# An antibody against a Bacteroidales cation efflux family protein

The target is a cation efflux family protein from Bacteroidales, possibly a single domain of it: MVSFFIVKVAIQLFVPSMEELLEKSLPADEERFIVETILQQPGVSDPHNLRTRHIGNYSAIEVHFRMDGSTSLNEAHRATREIEDRLRQKFGNRTFITTHVEPLKPANVPHNNAE

The starting antibody Fv, with heavy (HC) and light (LC) chains each numbered sequentially: VH: EVQLVESGGGLVQPGGSLRLSCAASGFTLSDSIIHWVRQAPGKGLEWVASILQKYDITSYADSVKGRFTISADTSKNTAYLQMNSLRAEDTAVYYCARLLKDDRSEDHDDDSSYWGQGTLVTVSS VL: DIQMTQSPSSLSASVGDRVTITCRASQSVAYYLAWYQQKPGSAPSLLIYSSSNLASGVPSRFSGSRSGTDFTLTISSLQPEDFATYYCQQYPNSLTITFGQGTKVEIK

The two are predicted to dock like this:
Amino acid sequence: MVSFFIVKVAIQLFVPSMEELLEKSLPADEERFIVETILQQPGVSDPHNLRTRHIGNYSAIEVHFRMDGSTSLNEAHRATREIEDRLRQKFGNRTFITTHVEPLKPANVPHNNAE
Amino acid sequence: EVQLVESGGGLVQPGGSLRLSCAASGFTLSDSIIHWVRQAPGKGLEWVASILQKYDITSYADSVKGRFTISADTSKNTAYLQMNSLRAEDTAVYYCARLLKDDRSEDHDDDSSYWGQGTLVTVSS
Amino acid sequence: DIQMTQSPSSLSASVGDRVTITCRASQSVAYYLAWYQQKPGSAPSLLIYSSSNLASGVPSRFSGSRSGTDFTLTISSLQPEDFATYYCQQYPNSLTITFGQGTKVEIK
Repeated sequence: MVSFFIVKVAIQLFVPSMEELLEKSLPADEERFIVETILQQPGVSDPHNLRTRHIGNYSAIEVHFRMDGSTSLNEAHRATREIEDRLRQKFGNRTFITTHVEPLKPANVPHNNAE
Repeated sequence: EVQLVESGGGLVQPGGSLRLSCAASGFTLSDSIIHWVRQAPGKGLEWVASILQKYDITSYADSVKGRFTISADTSKNTAYLQMNSLRAEDTAVYYCARLLKDDRSEDHDDDSSYWGQGTLVTVSS
Repeated sequence: DIQMTQSPSSLSASVGDRVTITCRASQSVAYYLAWYQQKPGSAPSLLIYSSSNLASGVPSRFSGSRSGTDFTLTISSLQPEDFATYYCQQYPNSLTITFGQGTKVEIK
């Protein structure tokens, strides 16, 4: 059937175009949304090393941000979850998100202030 | 070292316009959040607006929304505050500031805020 | 919007006194607060960030603490150079900030 050949050729022509999109970052307005979402989160600052890609119909987002070094693990985890939830609301529930929480530059503190 | 220098203040009539400049040195302005903060004579500090130029992100206080516009020129490492429809209550010293440490380099070991010296805006007949 | 209620609005003290200044945030999630010192004719300078961390070069007589939505700046032994106006600053996020109304510390 001619229609199967046409479909096969169409797939072969469009696959390289899709692979080029997979290598590109998200549009600037979508990257702006990601950074703004992080900056609006309480206790979070300095989003950096933002890396974004398309993976088929999904988005992949990797980003670093900072929180005060005295922030508890539970608070940092909650902030990360809230950021991820807001990003998935925008980009879809299957969005691949990797966040790295880093401390603000530590003050010179006595040993007993570690906790 | 890190410096912020404001300019462009002066006397203006109500309803008038004025543009303030904040020239930055010692860091890349577009990578940092820059704030405008004002202080009316004898009064406290009031936040006005913020910009992160790299991502074209801005934020404004409710008292200035629709009248003021914050912007930046990366080639000049300078932020601007365009103030329109000025009112008497806008009379203040205007500071530009980098308030939070957002340096990605561990070599930056200063955890201080950086403020300019301020520029006076007087809105009066 | 987070409101900061700073108290007292002014106080008089002598050199060597212990001075305490309080800010109360209007919302329970406002954990991130800075303290600034401002002398007449100068821009503010940072004293404390993240409620309790001393900024670089700040003398150890300054300290900050938090109890719920109440934040305290303490000067353990007031010095002549500490006569200034002090502001708390809340940053609920990096794009918006709020200042307390200020506390003027005057020499008795």

All structures and outcomes here are computed predictions, with no binding measurements behind them.

## CDR-H3 and the target's C-terminal loop

HC D102E/LC P92V ranks lower than the starting sequence. HC Asp102, in CDR-H3, only grazes target Asp46, and LC Pro92, in CDR-L3, brushes the target's Gln41 to Gly43. The variant cannot be placed reliably on the target, and such faint original contacts do not explain why.

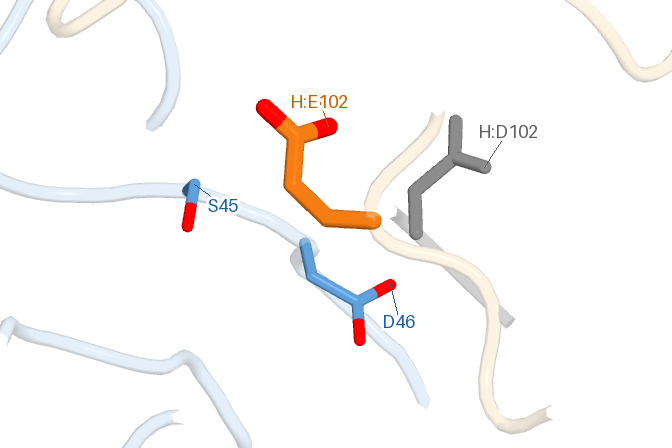
HC D102E near target Ser45 and Asp46, with the old side chain in gray, the new one in orange and target residues in blue. Dashes in these pictures mark polar contacts in a single prediction; the text follows the consensus of the predictions, so the two can differ.

The single replacement HC D111W ranks higher. The aspartate has no lasting contact, whereas tryptophan reaches target Leu104. HC Tyr55 also picks up target Leu50, though HC Glu106 gives up a backbone hydrogen bond to target Lys105. Covering a leucine with a broad aromatic ring plausibly outweighs that loss. This variant becomes the parent sequence, on which subsequent variants are built.

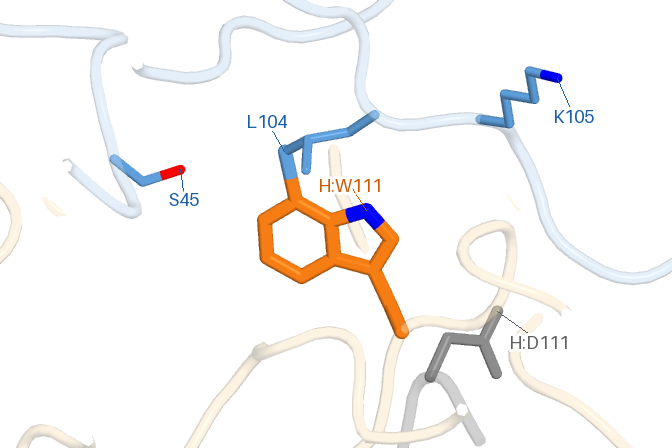
HC D111W with target Ser45, Leu104 and Lys105.

LC Y49V leaves the ranking about level. The framework tyrosine lies against target Pro106 and Ala107 and hydrogen-bonds to the backbone of target Lys105 and Ala107. Valine keeps just a trace of the Ala107 contact, but HC Trp111 takes up a bond to the Lys105 backbone, which may compensate. The parent sequence keeps its tyrosine.

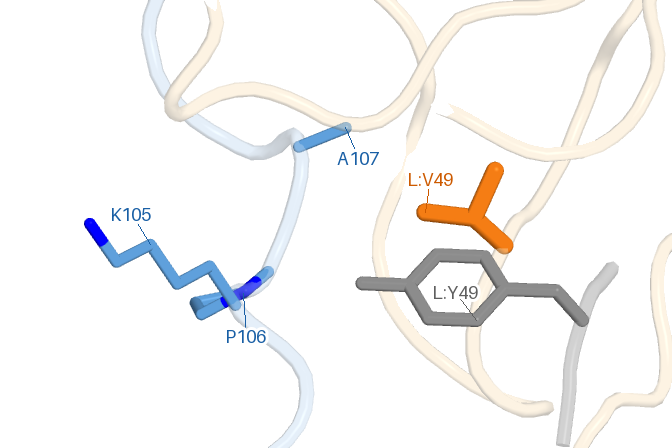
LC Y49V beside target Lys105, Pro106 and Ala107.

## The heavy-chain loops across the helix and its neighbors

With HC I57H, the design ranks far lower. HC Ile57, in CDR-H2, rests on the helix formed by target Arg32, Val35 and Glu36, and with histidine no dependable complex emerges. A polar ring probably suits this spot poorly compared with a branched aliphatic side chain.

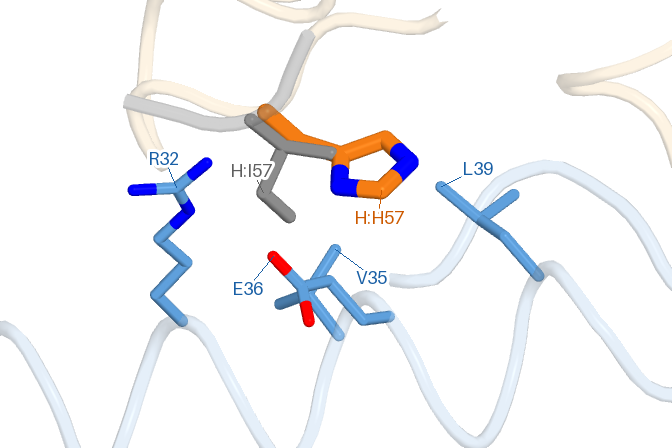
HC I57H at target Arg32, Val35, Glu36 and Leu39.

HC D110Y/LC Y91D ranks far higher and becomes the parent sequence. HC Asp110 only skims target Ala107, LC Tyr91 makes no lasting contact, and neither new side chain holds the target. Instead, the antibody settles differently. HC Arg104 forms a salt bridge with target Asp46, HC Ser105 gains a backbone hydrogen bond to target Lys105, and HC Trp111 trades target Leu104 for Val109. The benefit seems indirect, perhaps through loop shape, and cannot be assigned to either replacement.

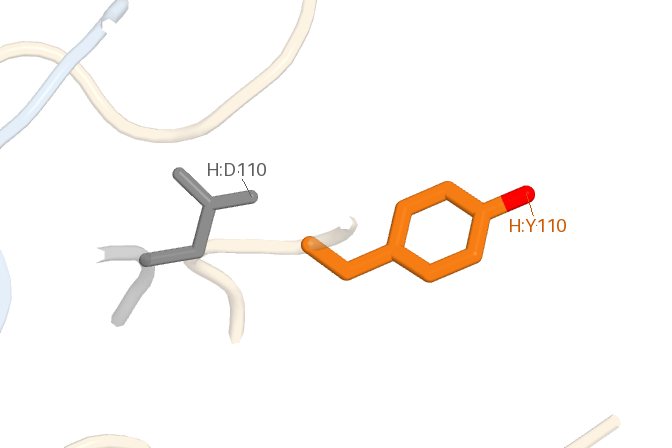
HC D110Y, with the old binder laid onto the new pose and no target residue close enough to draw.

HC D103E/D109Q ranks lower. In CDR-H3, Glu103 loses the aspartate's faint contacts with target Asp46 and Lys105, while Gln109 moves from the edge of target His111 and Asn112 onto Lys105. As the antibody repositions, HC Tyr110 and Trp111 gain contacts on that C-terminal loop, but HC Tyr55 leaves target Glu31 and Leu50, and HC Ile33 leaves target Leu39. Gains at one end appear to cost more at the other.

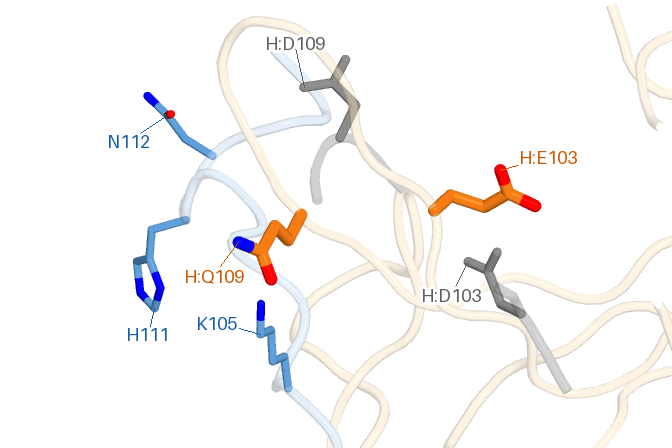
HC D103E/D109Q with target Lys105, His111 and Asn112.

The pair HC Y55T/LC N93D ranks far lower. HC Tyr55 spans target Glu31, Arg32, Val35 and Leu50, with a backbone hydrogen bond to Arg32, and LC Asn93 leans on target Gln40. The variant yields no trustworthy binding arrangement. Threonine is probably too small to cover the tyrosine's patch, although the new light-chain charge may also matter.

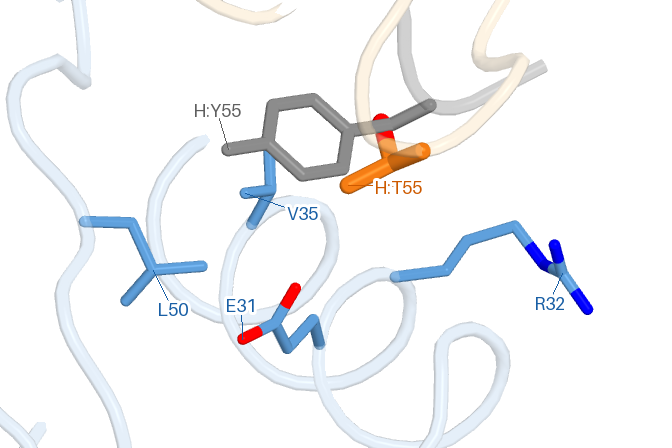
HC Y55T among target Glu31, Arg32, Val35 and Leu50.

Though chemically conservative, HC K101R/W111Y ranks far lower. HC Lys101 lightly touches target Ser45, Asp46 and Leu104, and arginine holds none of them. HC Trp111 covers target Lys105, Pro106 and Val109, whereas tyrosine sits against Leu104 and Pro106. In the altered orientation, HC Tyr55 loses target Glu31 and Leu50, and HC Ser105 loses its hydrogen bond. Side-chain shape seems to matter here beyond charge or aromaticity.

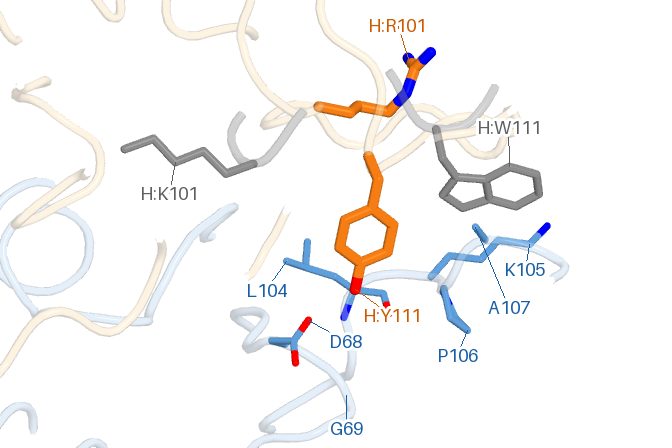
HC K101R/W111Y near target Asp68 and Leu104 to Ala107, with the old binder laid onto the new pose.

HC D103E/R104I with LC Y31A/N93Y also ranks far lower. HC Glu103 remains marginal, but isoleucine forfeits everything HC Arg104 does: the salt bridge to target Asp46, a hydrogen bond to the Pro47 backbone and contact with His48. In CDR-L1, alanine gives up the tyrosine's hold on target Gly43, Asp68 and Thr71. LC Tyr93 reaches target Ser45 and Leu104 instead of Gln40, and HC Tyr55 loses much of its patch as the antibody moves. These losses likely add up.

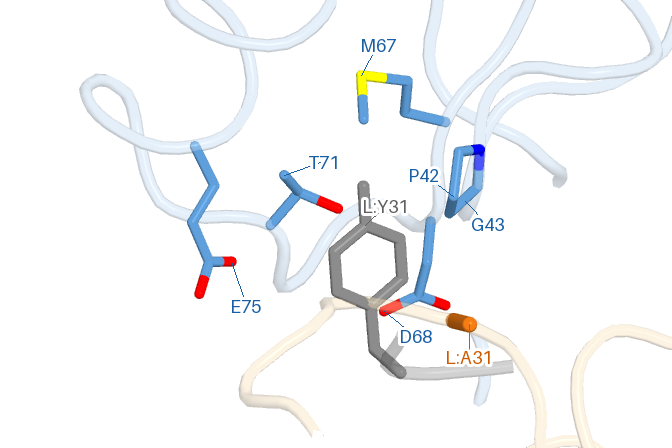
LC Y31A near target Gly43, Asp68 and Thr71.

## The loop around target Asp46

HC I57V/R104Y with LC Y31N/P92L ranks higher and is carried forward as the parent sequence. HC Tyr104 exchanges the salt bridge for broad contact with target Leu39, Asp46 and Pro47, plus a hydrogen bond to the Asp46 backbone. LC Leu92 rests against target Pro42 and bonds backbone to backbone with Gly43, using an amide hydrogen that proline lacks. HC Val57 keeps target Val35 and Glu36 but releases Arg32, while LC Asn31 merely brushes target Ser70.

The complex rearranges too: HC Tyr110 now hydrogen-bonds to target Asp46 and HC Lys101 meets target Leu104, though HC Tyr55 loses target Glu31 and its bond to Arg32. Better coverage of the Asp46 loop may explain the gain, but no replacement is isolated.

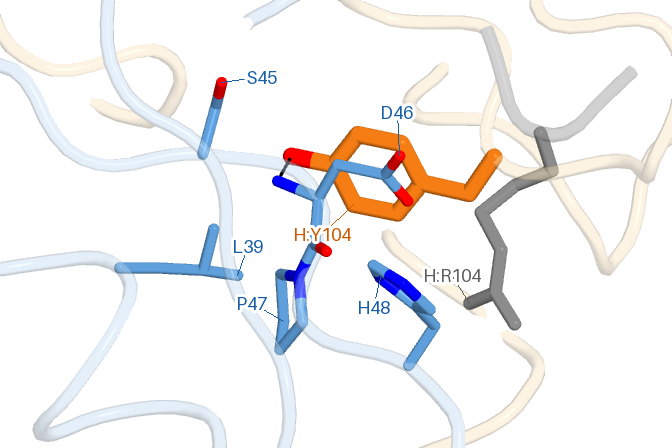
HC R104Y with target Leu39, Asp46, Pro47 and His48.

HC Y104E/H108D ranks far lower. The tyrosine's contacts disappear, as do the hydrogen bonds from HC His108 to target Asp46 and Lys105, and neither acid finds a partner. The antibody shifts, pulling HC Tyr110 off target Asp46 and bringing HC Asp102 close to that like charge. More negative charge in an already acidic CDR-H3 probably suits this site badly.

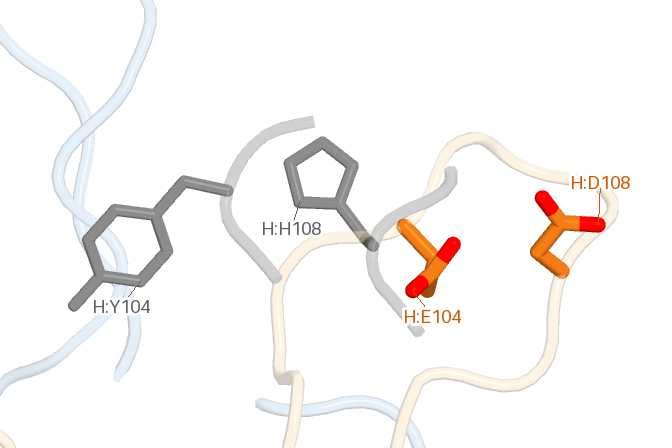
HC Y104E/H108D, with the old binder laid onto the new pose and no target residue close enough to draw.

## The Val35 helix face and the flanking loops

For HC I33L/L52Y, the design ranks higher, giving a new parent sequence. Position 33, in CDR-H1, has no lasting contact with either side chain. In CDR-H2, Leu52 just reaches target Val35 and Leu39, while tyrosine sits firmly against Val35. HC Tyr55 regains target Glu31, HC Lys101 adds target Ser45, and LC Ser94 bonds to the backbone of target Val44, although HC Tyr104 loses its hydrogen bond. Filling the space over Val35 is a plausible reason, but Leu33 may help indirectly.

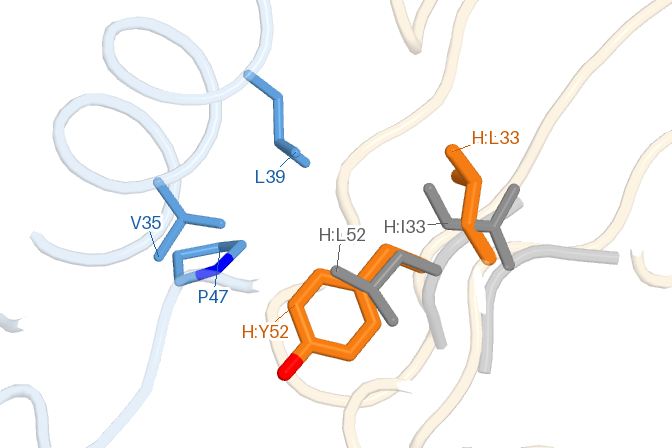
HC I33L/L52Y with target Val35, Leu39 and Pro47.

HC Y55F/T58K/Y104V/W111Q ranks far lower. HC Phe55 preserves the tyrosine's contacts, and position 58 loses only a slight touch on target Glu36. The larger changes are in CDR-H3. Val104 scarcely reaches target Asp46, and Gln111 only skims the loop where tryptophan covers target Leu104, Pro106 and Ala107 and bonds to the Lys105 backbone. HC Tyr110 also leaves target Asp46. Removing both large rings is the likeliest cause.

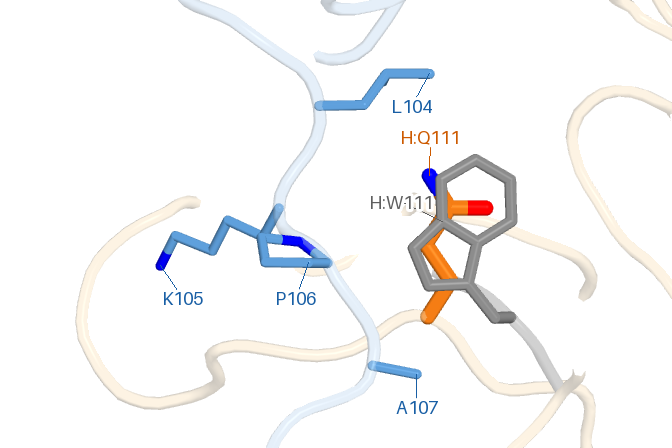
HC W111Q beside target Leu104, Lys105, Pro106 and Ala107.

The combination HC Y52W/LC Y49G ranks far lower. Tryptophan extends the contact from target Val35 to Leu39 and Pro47, while glycine drops a faint contact with target Ala107. LC Asn31 gains hydrogen bonds to target Asp68 and Ser70, but HC Tyr104 loses target Pro47 and HC Tyr110 loses target Asp46. The bigger ring may crowd CDR-H3, or glycine may remove support that valine could earlier provide.

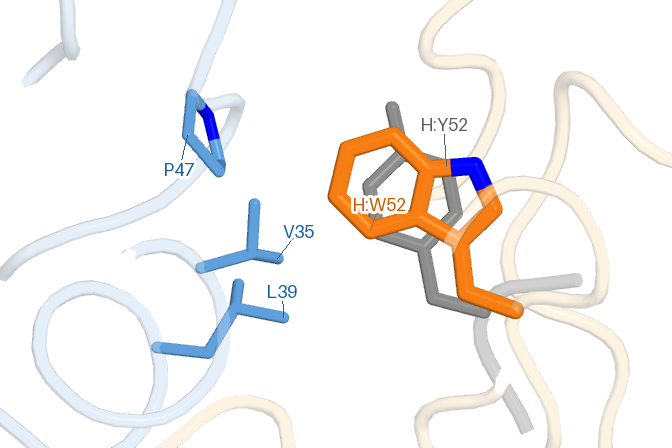
HC Y52W with target Val35, Leu39 and Pro47.

On its own, HC D56W ranks far lower. This CDR-H2 aspartate forms a salt bridge with target Arg32, whereas tryptophan lies against target Ala28. The antibody moves, and despite some new contacts, HC Tyr55 loses target Glu31 and HC Tyr104 loses target Leu39 and Asp46. The charge pair may help keep the interface aligned, or the bulky ring may push it askew.

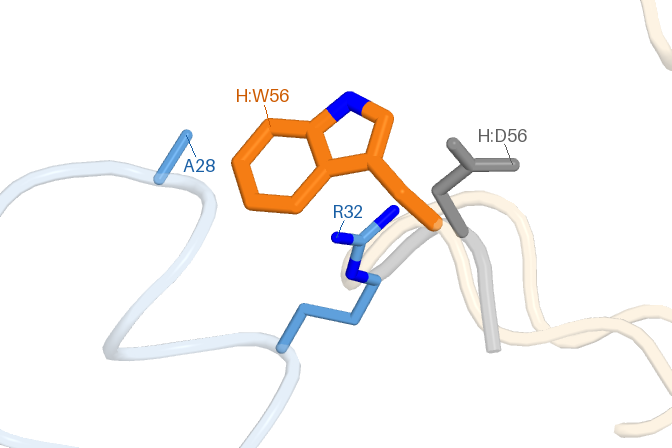
HC D56W near target Ala28 and Arg32.

HC Y104S/LC L92V ranks far lower as well. LC Val92 retains both the contact with target Pro42 and the backbone bond to Gly43. Serine, however, reaches none of target Leu39, Asp46 and Pro47, and HC His108 comes away from target Lys105. The missing tyrosine ring is the more likely explanation, in keeping with the other variants that shorten position 104.

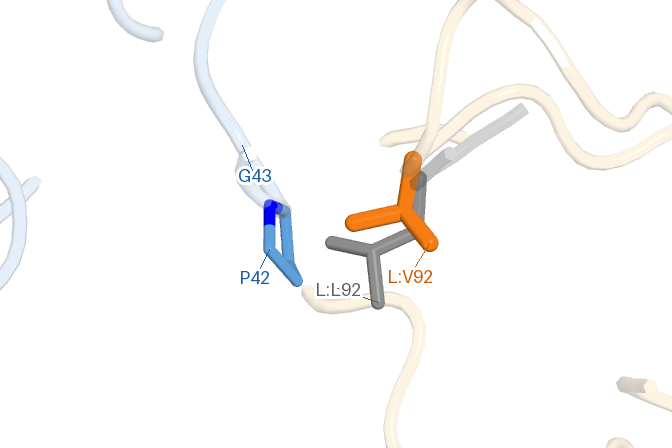
LC L92V beside target Pro42 and Gly43.

HC Y52R with LC Y32P/Y49M/L92F ranks far lower, with no reliable placement on the target. In the parent sequence, LC Tyr32 lies against target Gly43 and Asp68 and hydrogen-bonds to their backbones, which proline could hardly reproduce. Arginine introduces charge at the position facing target Val35, phenylalanine adds bulk beside target Pro42, and LC position 49 has little contact to lose. Their separate effects are unknown.

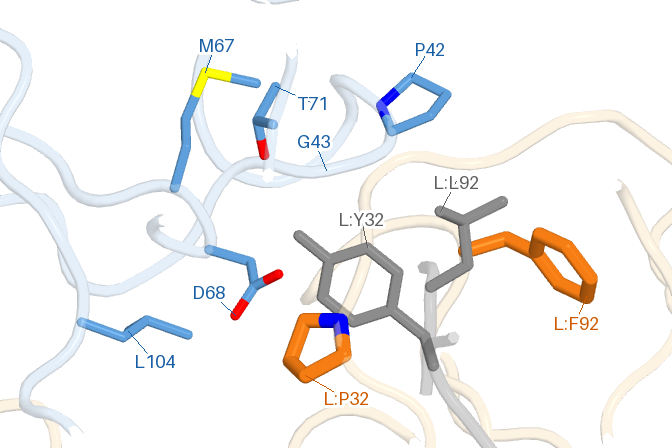
LC Y32P/L92F near target Pro42, Gly43, Asp68 and Leu104.

## What this target wants from a binder

The best design carries HC I33L/L52Y/I57V/R104Y/D110Y/D111W and LC Y31N/Y91D/P92L. It ranks far higher than the start, and its interface is predicted with confidence.

Its sequence: VH: EVQLVESGGGLVQPGGSLRLSCAASGFTLSDSLIHWVRQAPGKGLEWVASIYQKYDVTSYADSVKGRFTISADTSKNTAYLQMNSLRAEDTAVYYCARLLKDDYSEDHDYWSSYWGQGTLVTVSS VL: DIQMTQSPSSLSASVGDRVTITCRASQSVANYLAWYQQKPGSAPSLLIYSSSNLASGVPSRFSGSRSGTDFTLTISSLQPEDFATYYCQQDLNSLTITFGQGTKVEIK

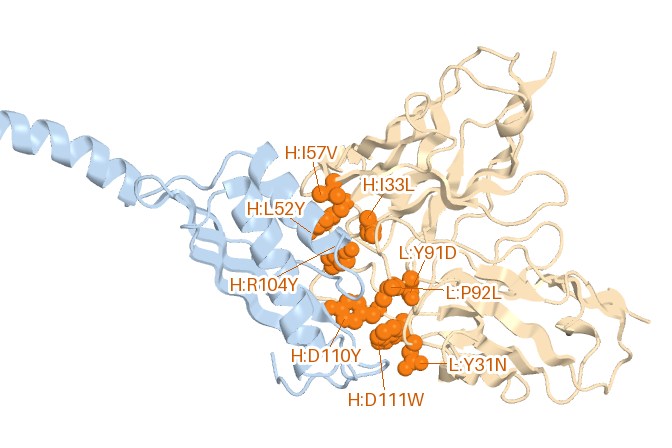
The final complex, with the target in pale blue, the binder in pale orange and side chains that differ from the start as orange spheres.

On the helix, the predictions favor aromatic rings at HC 52 and 55 around target Val35, a branched aliphatic side chain at HC 57, and HC Asp56 paired with target Arg32. LC Leu95 adds nonpolar contact with target Leu39.

Across the loops, they favor large CDR-H3 aromatics. HC Tyr104 covers target Leu39, Asp46 and Pro47, HC Tyr110 hydrogen-bonds to target Asp46 and Arg66, and HC Trp111 lies along target Leu104 to Ala107. HC Lys101 and His108 fill in beside them. The light chain supplies hydrogen bonds to the target's backbone through Tyr32, Leu92 and Ser94.

The predictions argue against histidine at HC 57 and tryptophan at HC 56. Less directly, since these replacements come in combinations, they disfavor shrinking HC 104 or 111 and adding acids near target Asp46. Extra contact at one position tends not to pay when it costs the contacts on the helix or the Asp46 loop.